# Editing a minibinder against a MaoC-like domain-containing protein

The binder covers a surface formed by the target's N-terminal stretch and a neighbouring pair of strands joined by an arginine-bearing turn. The target is a MaoC-like domain-containing protein from Pseudomonadota, and the minibinder has 91 residues. All structures and outcomes here come from a computational model and remain plausible but untested predictions.

Target sequence: MKSHKPEGIQFLEDRLGQEVVVSKWLVISQEETDAFAKLTDDEDPMHNDPEWAAKTPWGGTIVQAAHVLSLGVATIVNSDIPLDIETDGNSYILNYGYDRVRVISPLRVGHQFRYRVKVVNIHPKSRREFVIKWEVTVEVEGQDKPFMVYESLTYWATDQGLPSI

Starting binder: MRILDDFEATLAERDVIDRDGRRRHVEAVLGIHYMSDGKYYIFVDADVDGRYAGNMGFKEVAASEEELAEALERLARALPRLFQSYIARLQ

Modelled complex:
């Protein structure tokens, strides 16, 4: 019998347990850190006062962990993984949550970091709906310890009418 | 997990007029995924005009062929109600 498996599911199944995305090196500026604090109504000198932060054990301001968590979604969305979100609108993804988030070490404002994303599980919700679990490591350039490790859950839906392009 | 094998079949179908006066072809579609955990994941979904339109309220997991047969028997008994309920929501 012919398989009815979506192409995106086959792509991810072939790569289970493997890294599927490694982002470019990224930097969060002090201006962006200040804007995030203002947006979230949670200013703190640890993040927003370089003179105060210079006296801390880490020697300068550090980024908000939630800011980095939020940016991680774009790494998956803008990747080459064939989820067909850009076709005729009959396929989409939603954030389905996080299982575990661990902040391991601080990340200094202005220091380079990147996302390394593994696909670690795929769970069917129906013939056309799946929950994909990613394991994400946020590594810091020049540092053995990562800034953060987390599990991200993506709900992916496709329909029967979506053409193969 | 990986889908090791899958099966789909239309179990029931009907042309209806929806609440907007549009003609719709509605199908109740059985899907069975045999997964790499050794289990069968069983769904009955709606397709409307050939497109996936949601699950009809039947989702089960069977750990053996015997449990799969039992789930399909339960489905056979429930199908008329599931299908009629779905059509009622369109009208």
């Amino acid at each position: 019998m012919k398989s009815h498996k979506p192409e995106g599911i086959q792509f991810l199944e072939d790569r289970l347990g493997q890294e599927v995305v490694v982002s470019k090196w990224l930097v969060i500026s002090q201006e962006e850190t200040d804007a995030f604090a203002k947006l979230t109504d949670d200013e703190d000198p640890m993040h927003n006062d370089p003179e105060w932060a210079a006296k801390t054990p880490w020697g300068g301001t550090i980024v908000q962990a939630a800011h980095v968590l939020s940016l991680g979604v774009a790494t998956i969305v803008n990747s080459d993984i064939p989820l067909d979100i850009e076709t005729d609108g009959n396929s989409y993804i939603l954030n389905y949550g996080y299982d575990r988030v661990r902040v391991i070490s601080p990340l200094r404002v202005g220091h380079q970091f990147r996302y390394r994303v593994k696909v670690v599980n795929i769970h069917p919700k129906s013939r056309r709906e799946f929950v994909i679990k990613w394991e994400v490591t946020v590594e810091v350039e020049g540092q053995d310890k990562p800034f953060m490790v987390y599990e991200s859950l993506t709900y992916w839906a496709t329909d029967q009418g979506l053409p193969s392009i | 997990m990986r889908i090791l094998d899958d099966f789909e079949a239309t179990l029931a179908e009907r042309d209806v007029i929806d609440r907007d006066g549009r003609r719709r072809h509605v199908e109740a579609v059985l899907g069975i995924h045999y997964m790499s955990d050794g289990k069968y994941y069983i769904f009955v979904d709606a397709d409307v005009d050939g497109r996936y339109a949601g699950n009809m309220g039947f989702k089960e997991v069977a750990a053996s062929e015997e449990e799969l047969a039992e789930a399909l028997e339960r489905l056979a008994r429930a199908l008329p109600r599931l299908f009629q309920s779905y059509i009622a929501r369109l009208q």

Each candidate is made from, and compared with, the parent sequence, meaning the best design so far. Edits always refer to the binder.

## Met1Ser/Arg2Tyr/Ile3His

Q: Could you say whether Met1Ser/Arg2Tyr/Ile3His is favourable for binding?

A: Yes, it is predicted to be favourable, and this candidate becomes the parent sequence. The binder's first three residues give up their hold on target Lys5, Glu13, Leu16 and Asn121 to His123. Meanwhile, binder Asp6 trades a hydrogen bond to the target's His4 backbone for a salt bridge with its Lys5, and binder His33 gains a hydrogen bond to the backbone of target Ser126. Releasing the tail may let the rest settle better, though no single edit can be credited.

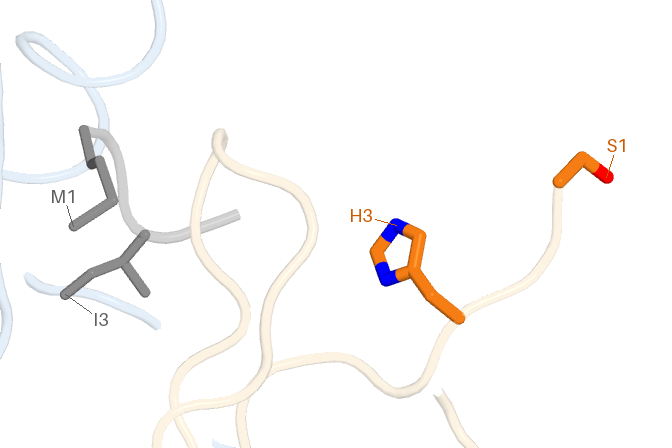
Met1Ser and Ile3His, with the old binder laid onto the new pose, old side chains gray and new ones orange; target residues, otherwise blue, are too distant to appear. In every panel, a dashed line is a polar contact in that particular model; the text counts only contacts that most of the models share.

## Glu8Ala/Met35Ile

Q: Glu8Ala/Met35Ile would impair recognition of the target. True?

A: True, predicted recognition is severely impaired. On the binder's first strand, alanine cannot keep Glu8's salt bridges to target Arg127 and Arg128. On the second, Met35 lies against target Lys5, Glu13, Ile122 and Pro124, whereas the shorter, branched isoleucine reaches only Pro124. Either loss could matter.

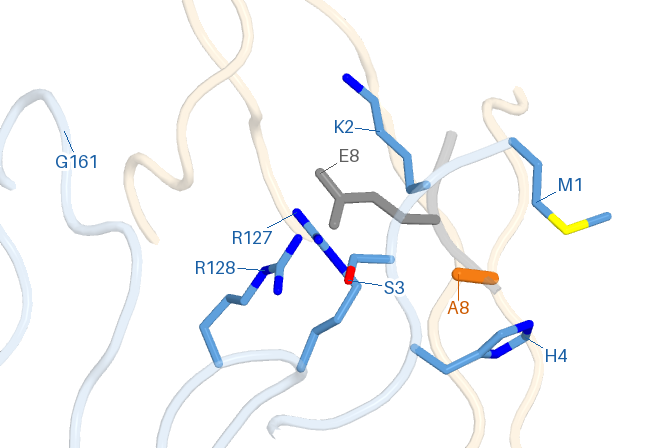
Glu8Ala with the target's Met1 to His4, Arg127 and Arg128.

## Phe7Ile/Met35Leu/Phe43Ser

Q: In what direction, if any, would Phe7Ile/Met35Leu/Phe43Ser move binding?

A: Sharply downward in the model, which cannot place this candidate reliably. In the parent sequence, Phe7 rests on target Met1 and Lys2, and third-strand Phe43 covers target Pro124, Lys125 and Ser126. Removing both rings while reshaping Met35 probably sacrifices close nonpolar contact.

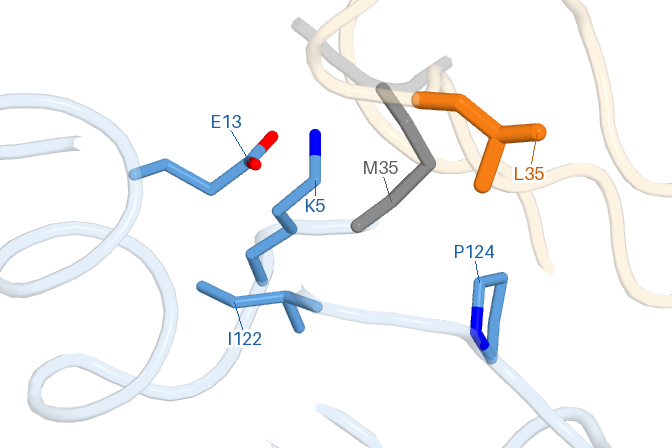
Met35Leu, laid onto the parent sequence's pose, with target Lys5, Glu13, Ile122 and Pro124.

## Tyr2Phe/Leu4Met/Asp45Pro

Q: May I ask whether Tyr2Phe/Leu4Met/Asp45Pro favours binding?

A: No, it is computed to be very unfavourable. Binder positions 2 and 4 make no lasting contact before or after, so suspicion falls on third-strand Asp45, which pairs with the charge of target Arg127 and hydrogen-bonds to its backbone. Proline merely leans on that arginine and may distort the strand. Binder His33 and Tyr52 also lose their hydrogen bonds to target Ser126.

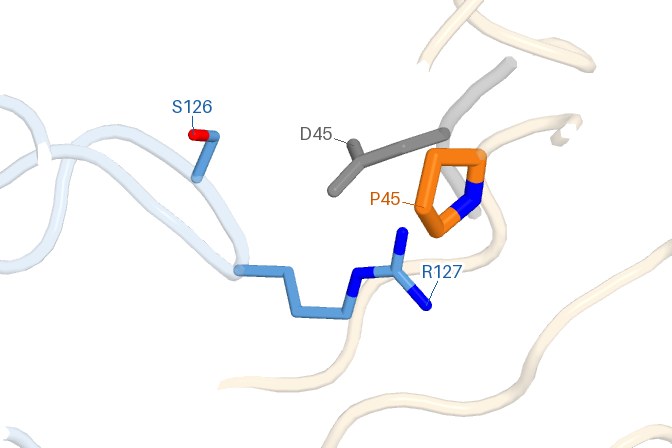
Asp45Pro with target Ser126 and Arg127.

## Phe7His/Asp45Asn

Q: Is it true that Phe7His/Asp45Asn would impair recognition?

A: True, and the predicted damage is large. Histidine puts a more polar ring where Phe7 meets the target's N-terminus, and asparagine removes a negative charge facing target Arg127. With no dependable bound arrangement, the contacts cannot show which matters.

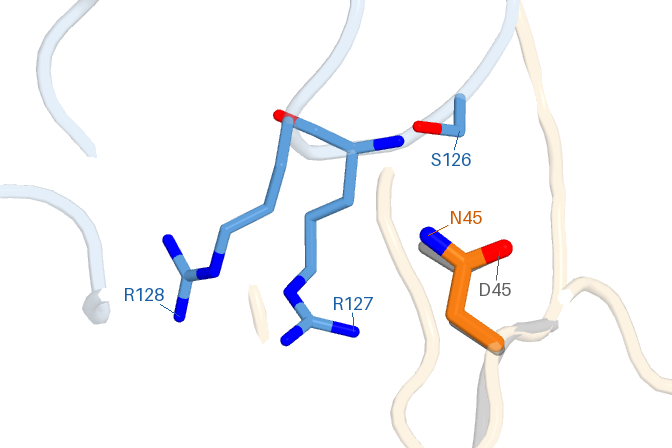
Asp45Asn, overlaid on the parent sequence's pose, with target Ser126, Arg127 and Arg128.

## Phe7His/Lys59Pro

Q: Which way, if any, would Phe7His/Lys59Pro move binding?

A: Neither way; predicted binding stays about level, and the parent sequence is kept. Binder His7 still touches target Met1 and exchanges contact with target Lys2 for a hydrogen bond from its own backbone to target Ser3. On the fifth strand, proline loses Lys59's hydrogen bond to the backbone of target Lys125, which appears dispensable. Tolerance of Phe7His here points toward Asp45Asn as the previous candidate's problem.

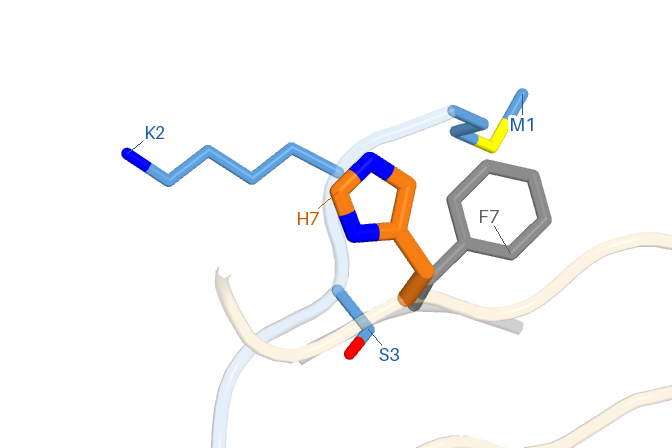
Phe7His with target Met1, Lys2 and Ser3.

## Asp45Phe/Gly50Met

Q: Could you tell me whether Asp45Phe/Gly50Met is a favourable change?

A: No, the prediction is strongly unfavourable, and no trustworthy complex emerges. Phenylalanine cannot reproduce Asp45's polar bonds to target Arg127. Binder Gly50 only grazes target Asp159, but replacing a flexible loop glycine could carry its own cost.

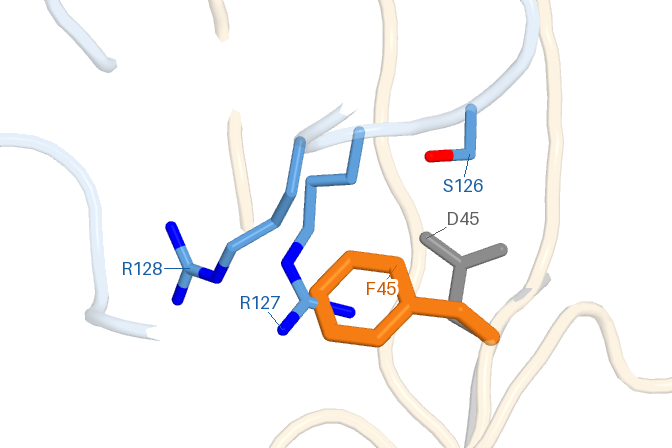
Asp45Phe, laid onto the parent sequence's pose, with target Ser126, Arg127 and Arg128.

## Glu8Gln/Gly50Asn/Lys59Asp

Q: Glu8Gln/Gly50Asn/Lys59Asp would weaken recognition. True?

A: True, modelled recognition falls steeply, leaving the binder's placement uncertain. Glutamine has Glu8's shape without the charge that attracts target Arg127 and Arg128. That is a plausible cause, though the loop edit and the aspartate replacing Lys59 may contribute.

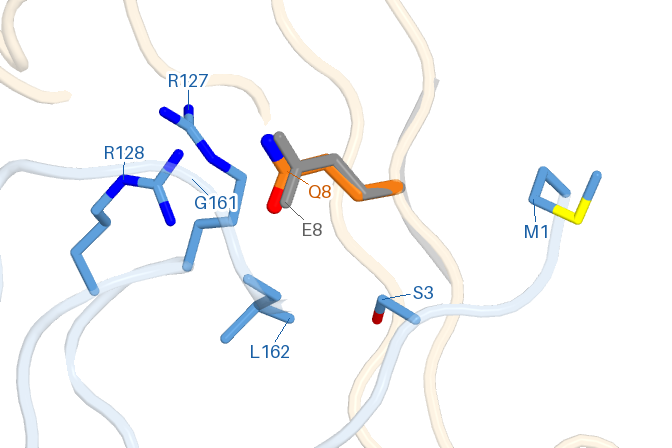
Glu8Gln, overlaid on the parent sequence's pose, with target residues including Met1, Ser3, Arg127 and Arg128.

## Leu4Phe/Tyr41Asn

Q: In what direction would Leu4Phe/Tyr41Asn shift binding, if at all?

A: Downward, by prediction. Binder position 4 still has no stable partner. Third-strand Tyr41 spans target His123 and Pro124, while the smaller asparagine meets only Pro124, suggesting that the ring provides useful coverage.

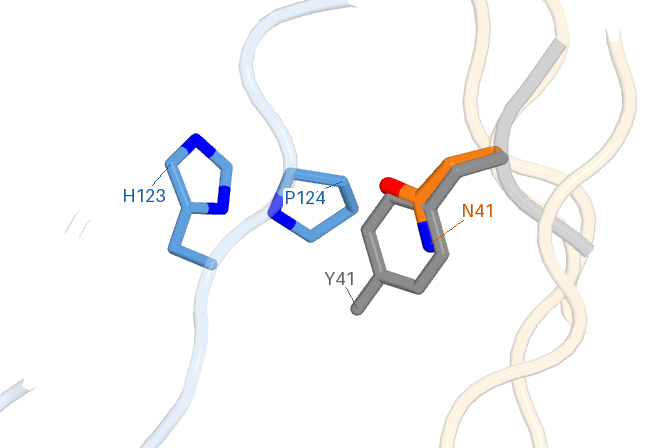
Tyr41Asn with target His123 and Pro124.

## Phe43Lys/Arg51Glu

Q: Sorry to trouble you, but is Phe43Lys/Arg51Glu favourable?

A: No, it is expected to be highly unfavourable, and the model finds no convincing fit. Lysine replaces the ring covering target Pro124 to Ser126 with a positive charge near an already basic turn, a likely mismatch. Fourth-strand Arg51 only brushes target Asn90 and Asp159, but reversing its charge might repel that aspartate.

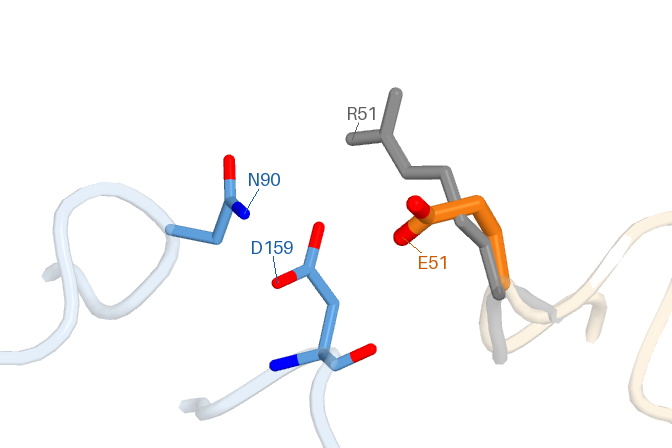
Arg51Glu, laid onto the parent sequence's pose, with target Asn90 and Asp159.

## Tyr2Phe/Asp45Ser

Q: Tyr2Phe/Asp45Ser would impair recognition. Is that so?

A: Not so; predicted recognition stays roughly steady, and the parent sequence stands. Binder position 2 remains unengaged. Ser45 loses the salt bridge but hydrogen-bonds to target Arg127, and binder Tyr52 now leans on that arginine instead of target Ser126 and Glu129. Charge at position 45 therefore seems optional, although these contacts do not explain why the candidate with asparagine, also polar, fares so differently.

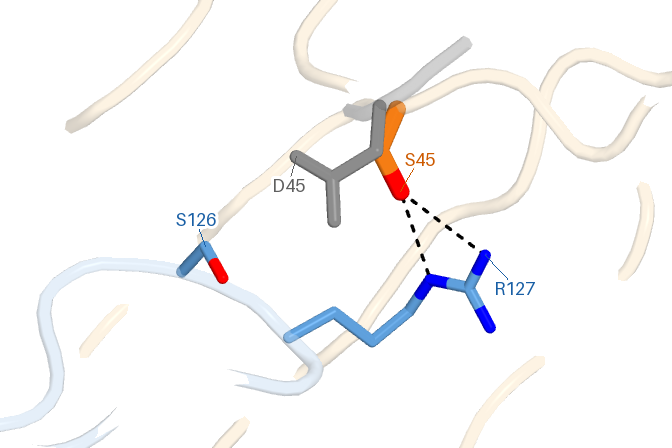
Asp45Ser with target Ser126 and Arg127.

## Met35Phe/Ser36His

Q: Where, if anywhere, would Met35Phe/Ser36His take binding?

A: Downward, according to the model. Binder Phe35 gains target Phe130 but loses target Glu13. In the adjoining loop, His36 touches target Glu13 and Leu16, yet its side chain bonds to the glutamate's backbone where serine bonds to its side chain. The bulkier pair may fit less comfortably around this glutamate.

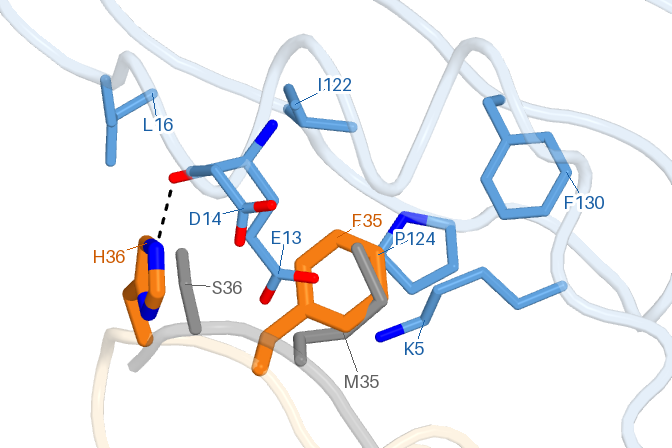
Met35Phe/Ser36His with target residues including Lys5, Glu13, Leu16, Pro124 and Phe130.

## Ser1Met/His33Phe

Q: Would you say Ser1Met/His33Phe is favourable for binding?

A: Yes, the prediction is favourable, and this candidate becomes the parent sequence. Second-strand His33 touches target Pro124, Arg127 and Phe130 and hydrogen-bonds to the turn's backbone. Phenylalanine gives up those bonds and the proline contact, keeps the arginine and phenylalanine, and reaches target His4 and Lys5. A nonpolar ring bridging both parts of the site is the likelier explanation, since binder position 1 stays unengaged, but the edits are not tested separately.

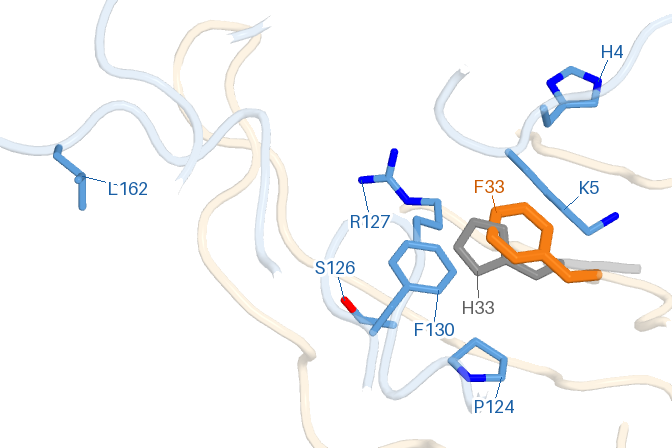
His33Phe with target residues including His4, Lys5, Pro124, Arg127 and Phe130.

## Gly31Val/Met35Phe/Phe43Tyr

Q: Gly31Val/Met35Phe/Phe43Tyr would harm recognition. True?

A: True, computed recognition is far poorer. Second-strand Val31 presses on target Arg127, which glycine hardly reaches. Binder Phe35 adds target Ile9 and Phe130, and binder Tyr43 hydrogen-bonds to the backbone of target Pro124. However, binder Glu8 loses its salt bridge to target Arg128, and binder Asp45 its bond to the target's Arg127 backbone. The extra bulk may disturb the polar network around the turn.

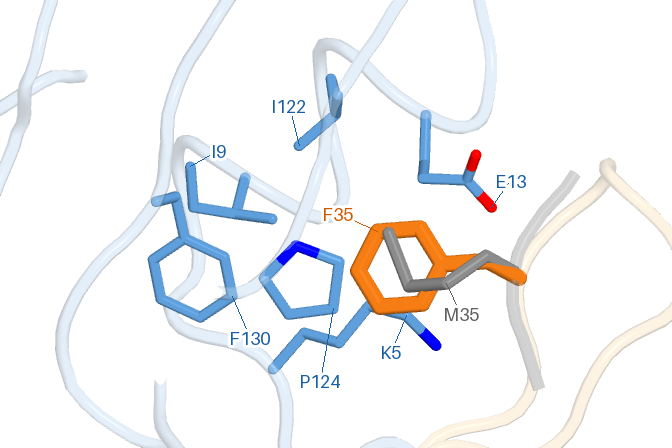
Met35Phe with target Lys5, Ile9, Glu13, Ile122, Pro124 and Phe130.

## Met35Asn/Asp45Leu

Q: In what direction, if any, would Met35Asn/Asp45Leu move binding?

A: Far downward in the prediction, with no reliable docking. A short polar amide replaces the methionine against target Ile122 and Pro124, while nonpolar leucine replaces the aspartate bonded to target Arg127. Both seem chemically ill suited to their surroundings.

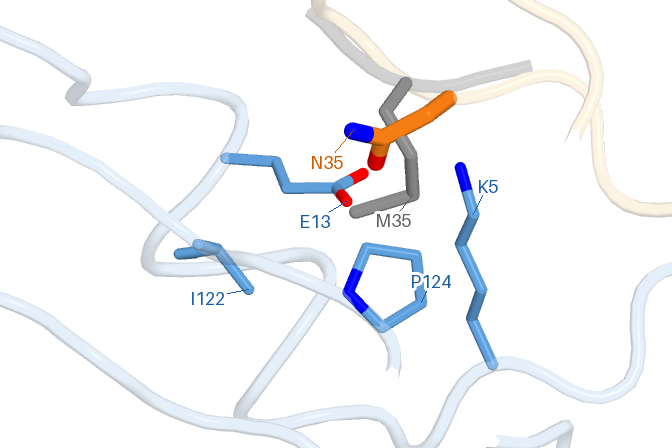
Met35Asn with target Lys5, Glu13, Ile122 and Pro124.

## The resulting design and the target's preferences

The best design carries Arg2Tyr/Ile3His/His33Phe, with binder position 1 back to methionine. Its interface is confidently modelled, and it is predicted to bind far better than the start.

Final binder: MYHLDDFEATLAERDVIDRDGRRRHVEAVLGIFYMSDGKYYIFVDADVDGRYAGNMGFKEVAASEEELAEALERLARALPRLFQSYIARLQ

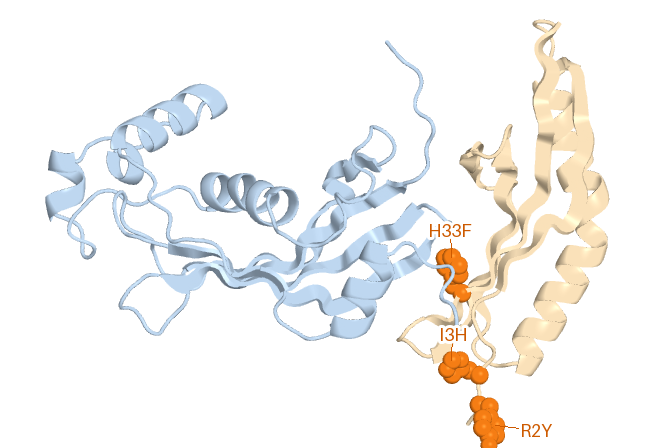
The whole final complex, with the target pale blue, the binder pale orange and side chains that differ from the start as orange spheres.

The predictions favour acidic partners for the target's Arg127 and Arg128, supplied by binder Glu8, Asp45 and Asp47, with serine the only tolerated alternative tried at 45. Beside these, they favour nonpolar coverage: binder Phe33 between the target's N-terminal stretch and turn, flexible Met35 against target Ile122 and Pro124, and aromatic Tyr41 and Phe43 over that proline. Binder Asp6, Ser36 and Tyr52 add polar links to target Lys5, Glu13 and Ser126 with Glu129, respectively, while the binder's first residues need not touch the target.

Because every candidate combines edits, lessons about single positions remain inferences. With that caution, the predictions favour keeping the charge at binder position 8, the methionine at 35 and the rings at 41 and 43, while avoiding nonpolar residues or asparagine at 45 and added bulk at 31, beside target Arg127.